Engineer: The target is a bacterial guanylate cyclase domain-containing protein, or possibly one domain of it, and the design is a 92-residue minibinder.

Target: MTENKPRRKLAAILAADVVNFSMMMGEDEDRTLKNLKACRALTDESITANHGRVFGSAGDSIIAEFASPVDAVVAATEFQRNLRLRNEGVAEKDRMLFRVGLNLGDVIVEGENLYGDGVNVAARLEALAEPGGISLSGKFHDEVCRKLDMSFVSTGEQEMKNIRSPVQTYKIEISEIEDLEAKASDVSAIQETTPKLLKINQQTTSHPPLQYYLFQI

Starting binder: SRRLARILMAVARQFIREGNPNAAKFLRRVVKISKTTKFSDSQVKQIVEAAAERIQELDDNGEYEEMEELLDALLSLLKNNKLPEVREILRR

Where does the binder sit?

Analyst: Its first two helices lie against a helical face of the target around R81, L85 and G89. Its later helices meet the target's C-terminal stretch, from H207 to I217. All structures and effects on binding here are computed predictions, not laboratory measurements.

Engineer: Each trial mutates the parent, the best binder so far. We begin with F26Y in helix 2, where the phenylalanine rests on target L85 and G89.

Analyst: That is expected to help, and Y26 is carried forward. Tyrosine keeps the same packing and adds a hydroxyl, which may suit a partly exposed spot near the target's backbone. No new hydrogen bond appears yet, so the reason is uncertain.

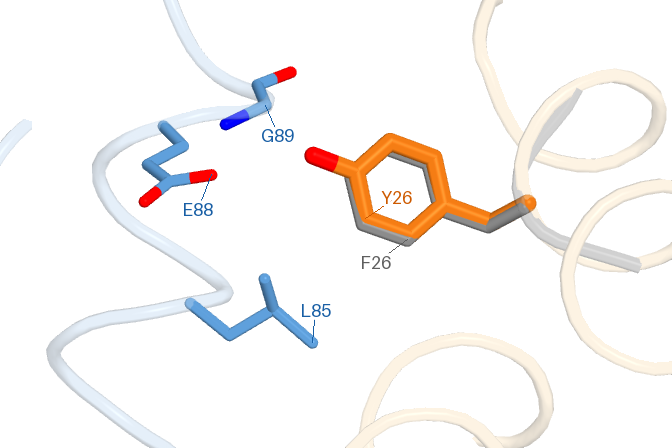
F26Y beside target L85, E88 and G89, with the old side chain gray, the new one orange and target residues blue. Only one of the repeated predictions is pictured each time, with dashes for its possible hydrogen bonds; a bond that most other predictions lack is treated as absent in the text.

Engineer: What about L75K? That helix 4 leucine lies against target I217.

Analyst: It is expected to hurt. Lysine only grazes target Q216 and I217, and its charged tip is probably a poorer partner for isoleucine.

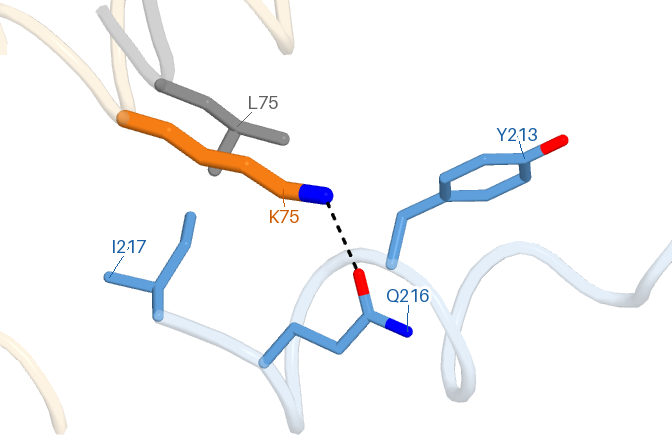
L75K with target Y213, Q216 and I217.

Engineer: Y26R replaces the ring lying on target L85 and G89.

Analyst: Expect it to hurt badly. The model finds no reliable placement for the binder. A flexible, charged chain presumably cannot replace a flat ring against the helix.

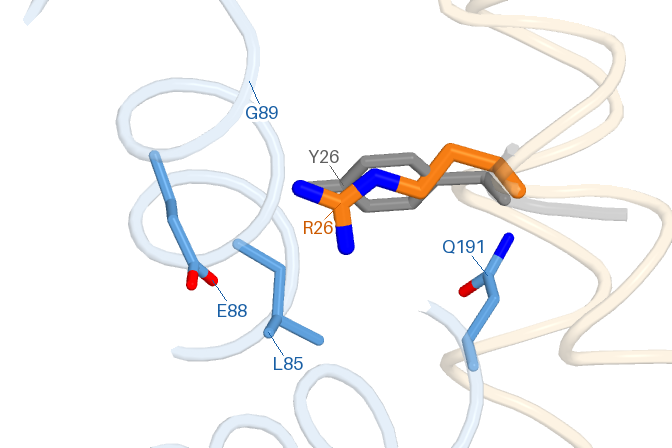
Y26R with target L85, E88, G89 and Q191.

Engineer: And L4P, early in helix 1, where leucine touches target L180 and E181?

Analyst: This too is expected to hurt severely, leaving the pose uncertain. Proline lacks leucine's reach and a backbone NH, so it may spoil both the packing and the start of the helix.

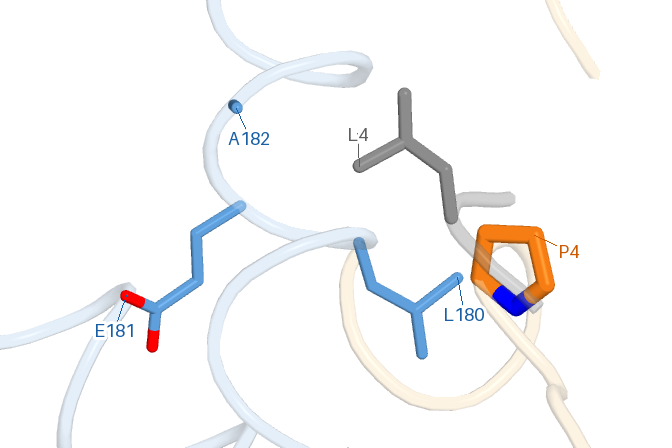
L4P with target L180, E181 and A182.

Engineer: S1N changes the binder's first residue, which just brushes target E181.

Analyst: The mutation is expected to hurt. Asparagine makes no lasting contact, and binder R3 comes off target L180. So marginal a contact does little to explain the result.

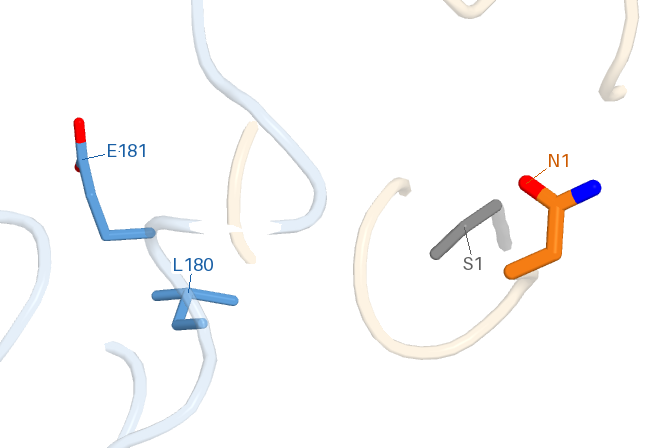
S1N with target L180 and E181.

Engineer: In helix 1, V11 nestles against target N82, L85 and R86. What does V11L do?

Analyst: It is expected to hurt. Leucine reaches target L42 in place of N82, the pose shifts, and binder R3 loses its hold on target R81 and D179. The space seems sized for valine.

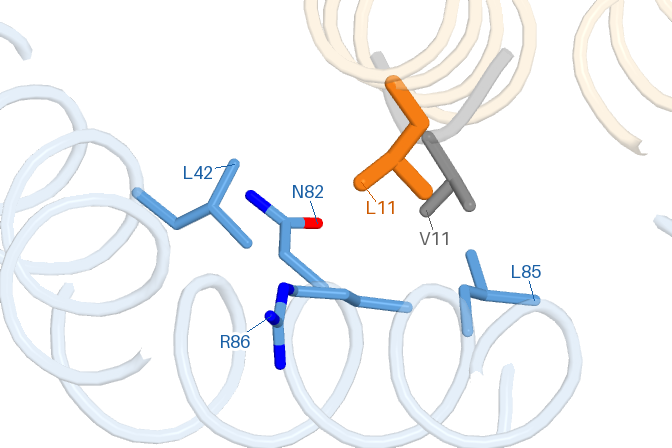
V11L with target L42, N82, L85 and R86.

Engineer: One turn earlier, I7 packs against target R81, L85 and L180. How does I7S fare?

Analyst: This one is expected to help, and S7 joins the parent. Serine still touches target R81 and now hydrogen-bonds to N82. Binder Y26 bonds to the backbone of target L85, and binder R29 pairs with target D186, though binder R3 lets go of target D179 and L180. A small polar group may suit these polar neighbours and let the helices settle.

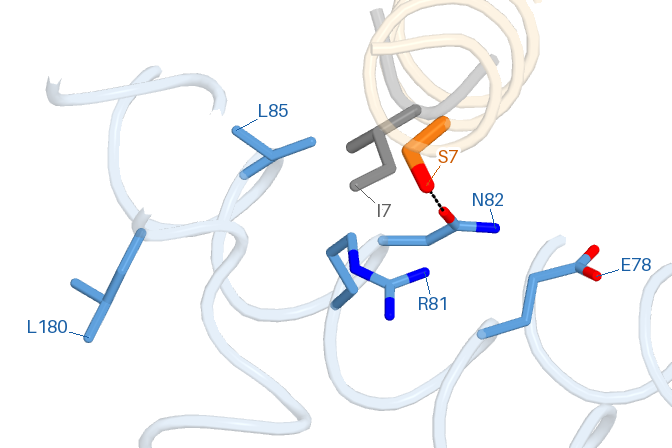
I7S with target E78, R81, N82, L85 and L180.

Engineer: Now R13L, F15G and E18Q together, all in helix 1. R13 and E18 form salt bridges with target E45 and R86 respectively, while F15 covers target R86, G89 and V90.

Analyst: Together they are expected to hurt a great deal. L13 and G15 make no stable contact, and Q18 touches target A38 instead. Lost charge pairs, the missing ring and glycine's tendency to loosen helices could all contribute.

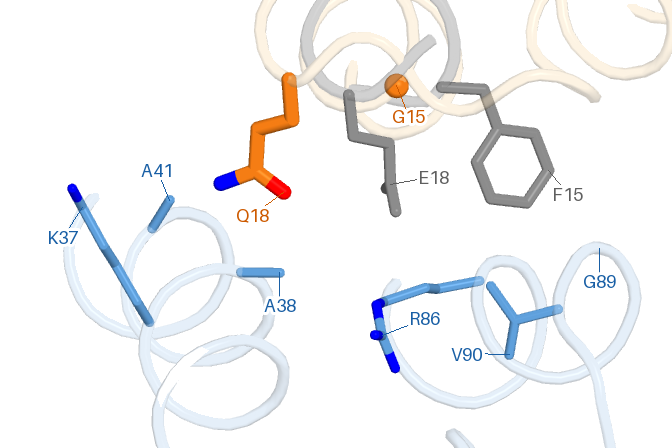
F15G and E18Q with target K37, A38, A41, R86, G89 and V90.

Engineer: D59E lengthens a helix 3 acid that skims target H207 and L210.

Analyst: No real change is expected, so the parent stays. Glutamate merely skims target P209 and L210, which offer little to an acid of either length.

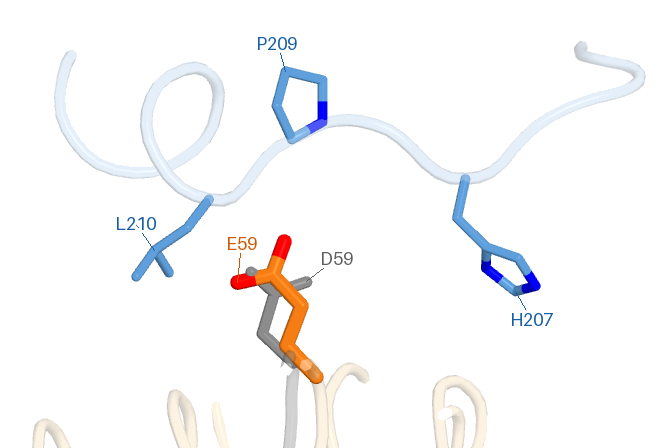
D59E with target H207, P209 and L210.

Engineer: Consider V11M, E69A and L75Y. V11 sits on target N82, L85 and R86. In helix 4, E69 has no regular partner and L75 meets target I217.

Analyst: The set is expected to hurt sharply, and no dependable pose emerges. Crowding at binder position 11 would fit the leucine result, but the other mutations may be just as responsible.

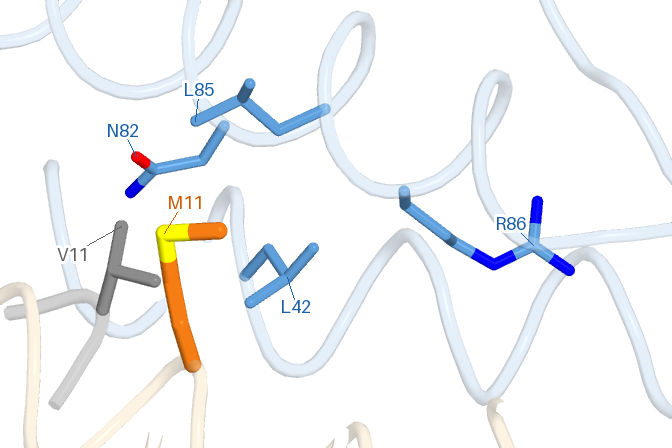
V11M with target L42, N82, L85 and R86.

Engineer: Next come D59Y, D72E and L75K. D59 is at the edge of target H207 and L210, D72 in helix 4 touches target P195, and L75 lies on target I217.

Analyst: Predicted binding is about the same, and none is kept. Y59 packs against target P209, L210 and Y213 and hydrogen-bonds to the backbone of P208. E72 loses contact, while K75 does reach target I217 here. Since L75K alone is unfavorable, gains and losses may be cancelling.

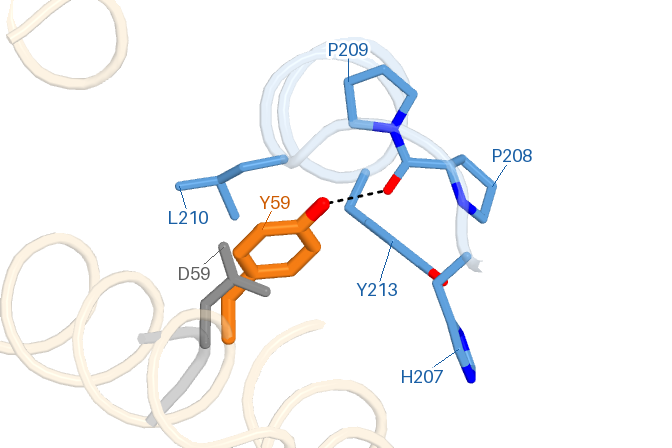
D59Y with target H207, P208, P209, L210 and Y213.

Engineer: L71F puts a ring in helix 4, where leucine meets target Y213.

Analyst: It is expected to make little difference, so leucine stays. Phenylalanine spreads over target L197, Y213, L214 and I217. There is apparently room, but wider contact does not guarantee a better design.

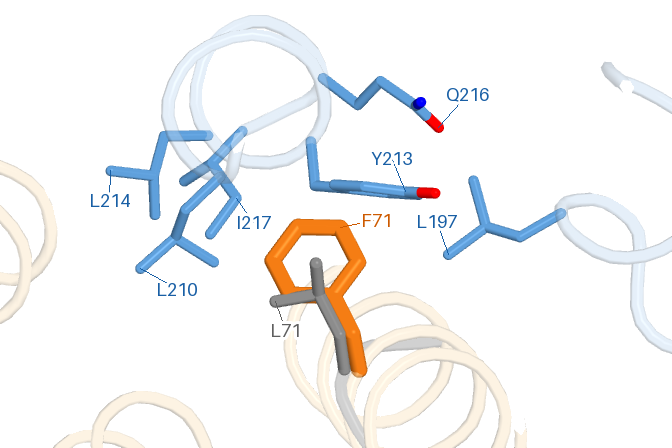
L71F with target L197, L210, Y213, L214, Q216 and I217.

Engineer: What of Y26H? In this parent, tyrosine both packs on target L85 and G89 and hydrogen-bonds to their backbone.

Analyst: Histidine is expected to hurt. It hardly reaches target G89, and binder N22 loses its own bond to that residue. The smaller, more polar ring probably cannot span the gap as phenylalanine and tyrosine do.

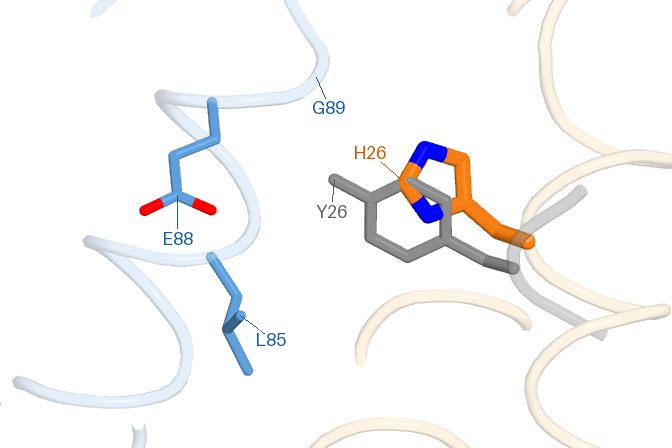
Y26H with target L85, E88 and G89.

Engineer: Then L4R. The leucine now rests on target L85 and A182, with a backbone hydrogen bond to D179.

Analyst: The swap is expected to hurt. Arginine retains only target A182, and binder R29 loses its salt bridge to target D186. Despite the nearby acids, hydrophobic packing seems more useful here than positive charge.

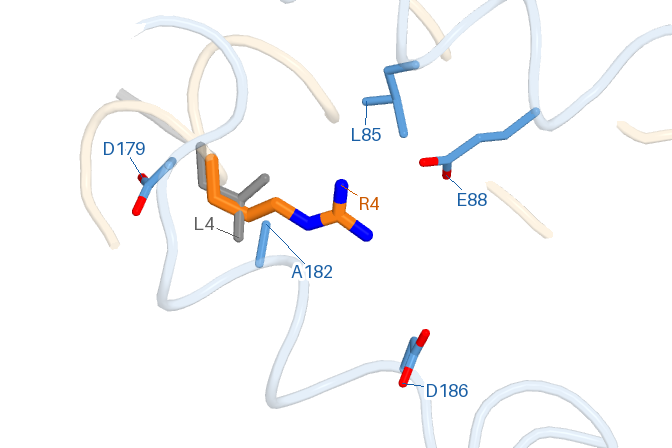
L4R with target L85, E88, D179, A182 and D186.

Engineer: How about Q56K, D59Y and L90F? In helix 3, Q56 grazes target L210, and D59 grazes H207 and L210. L90, in helix 5, contacts target L214.

Analyst: The combination is expected to help and becomes the parent. K56 lies along target L210. Y59 covers target P209, L210 and Y213 and bonds to the backbone of P208 and L210, while F90 spans target L214 and I217. Fuller coverage of this hydrophobic stretch is a plausible cause, though no single mutation can be credited.

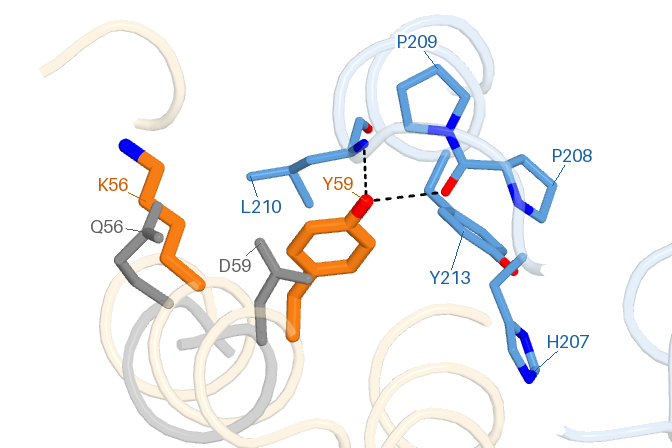
D59Y and Q56K with target H207, P208, P209, L210 and Y213.

Engineer: Take K32I, R87K and F90L. K32 in helix 2 brushes target A189 and E192. R87 in helix 5 packs on target I217 and bonds to its backbone, and F90 touches target L214 and I217.

Analyst: These are expected to hurt. I32 finds target Q191, but K87 makes no steady contact and L90 keeps only target I217. A looser grip on the target's end may be the cause, although the effects cannot be separated.

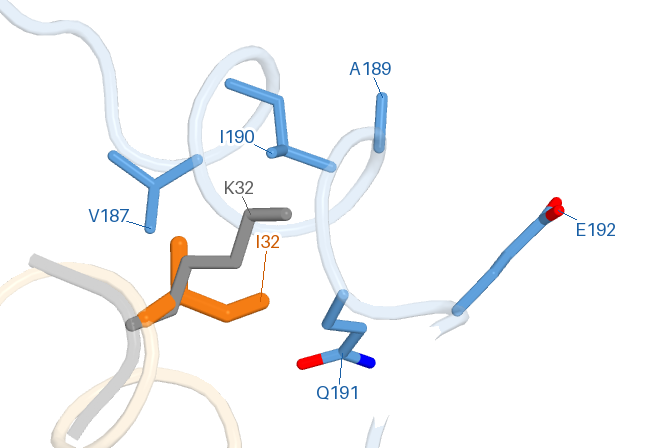
K32I with target V187, A189, I190, Q191 and E192.

Engineer: Which design is best overall?

Analyst: The one carrying I7S, F26Y, Q56K, D59Y and L90F. It is expected to bind far better than the start, and its interface is modelled with confidence.

Final binder: SRRLARSLMAVARQFIREGNPNAAKYLRRVVKISKTTKFSDSQVKQIVEAAAERIKELYDNGEYEEMEELLDALLSLLKNNKLPEVREIFRR

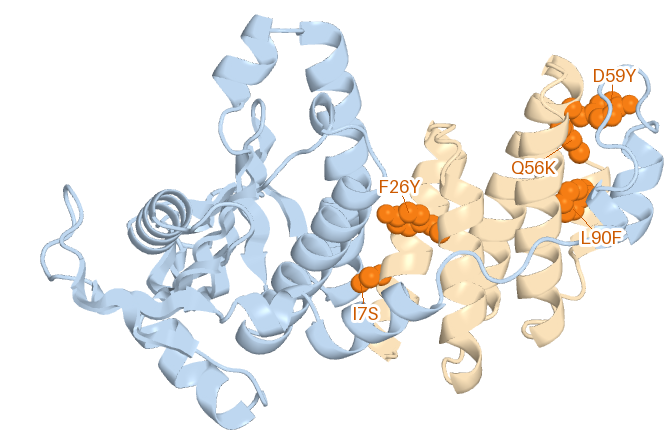
The final complex, with the target pale blue, the binder pale orange and side chains that differ from the start as orange spheres.

Engineer: So what does this target want from a binder?

Analyst: The predictions favor covering two patches. On the target's R81 to V90 face, they favor binder leucine at 4, a small polar serine at 7, compact valine at 11 and an aromatic ring at 26, with tyrosine the best tried. Binder F15 and the salt bridge from R13 to target E45 look worth keeping, though they were only changed together.

Along target P208 to I217, they favor binder K56, Y59 and F90 as a set, with leucine or phenylalanine at 71, leucine at 75 and probably arginine at 87. They disfavor proline or arginine at 4, extra bulk at 11, arginine or histidine at 26, asparagine at 1, and lysine on its own at 75.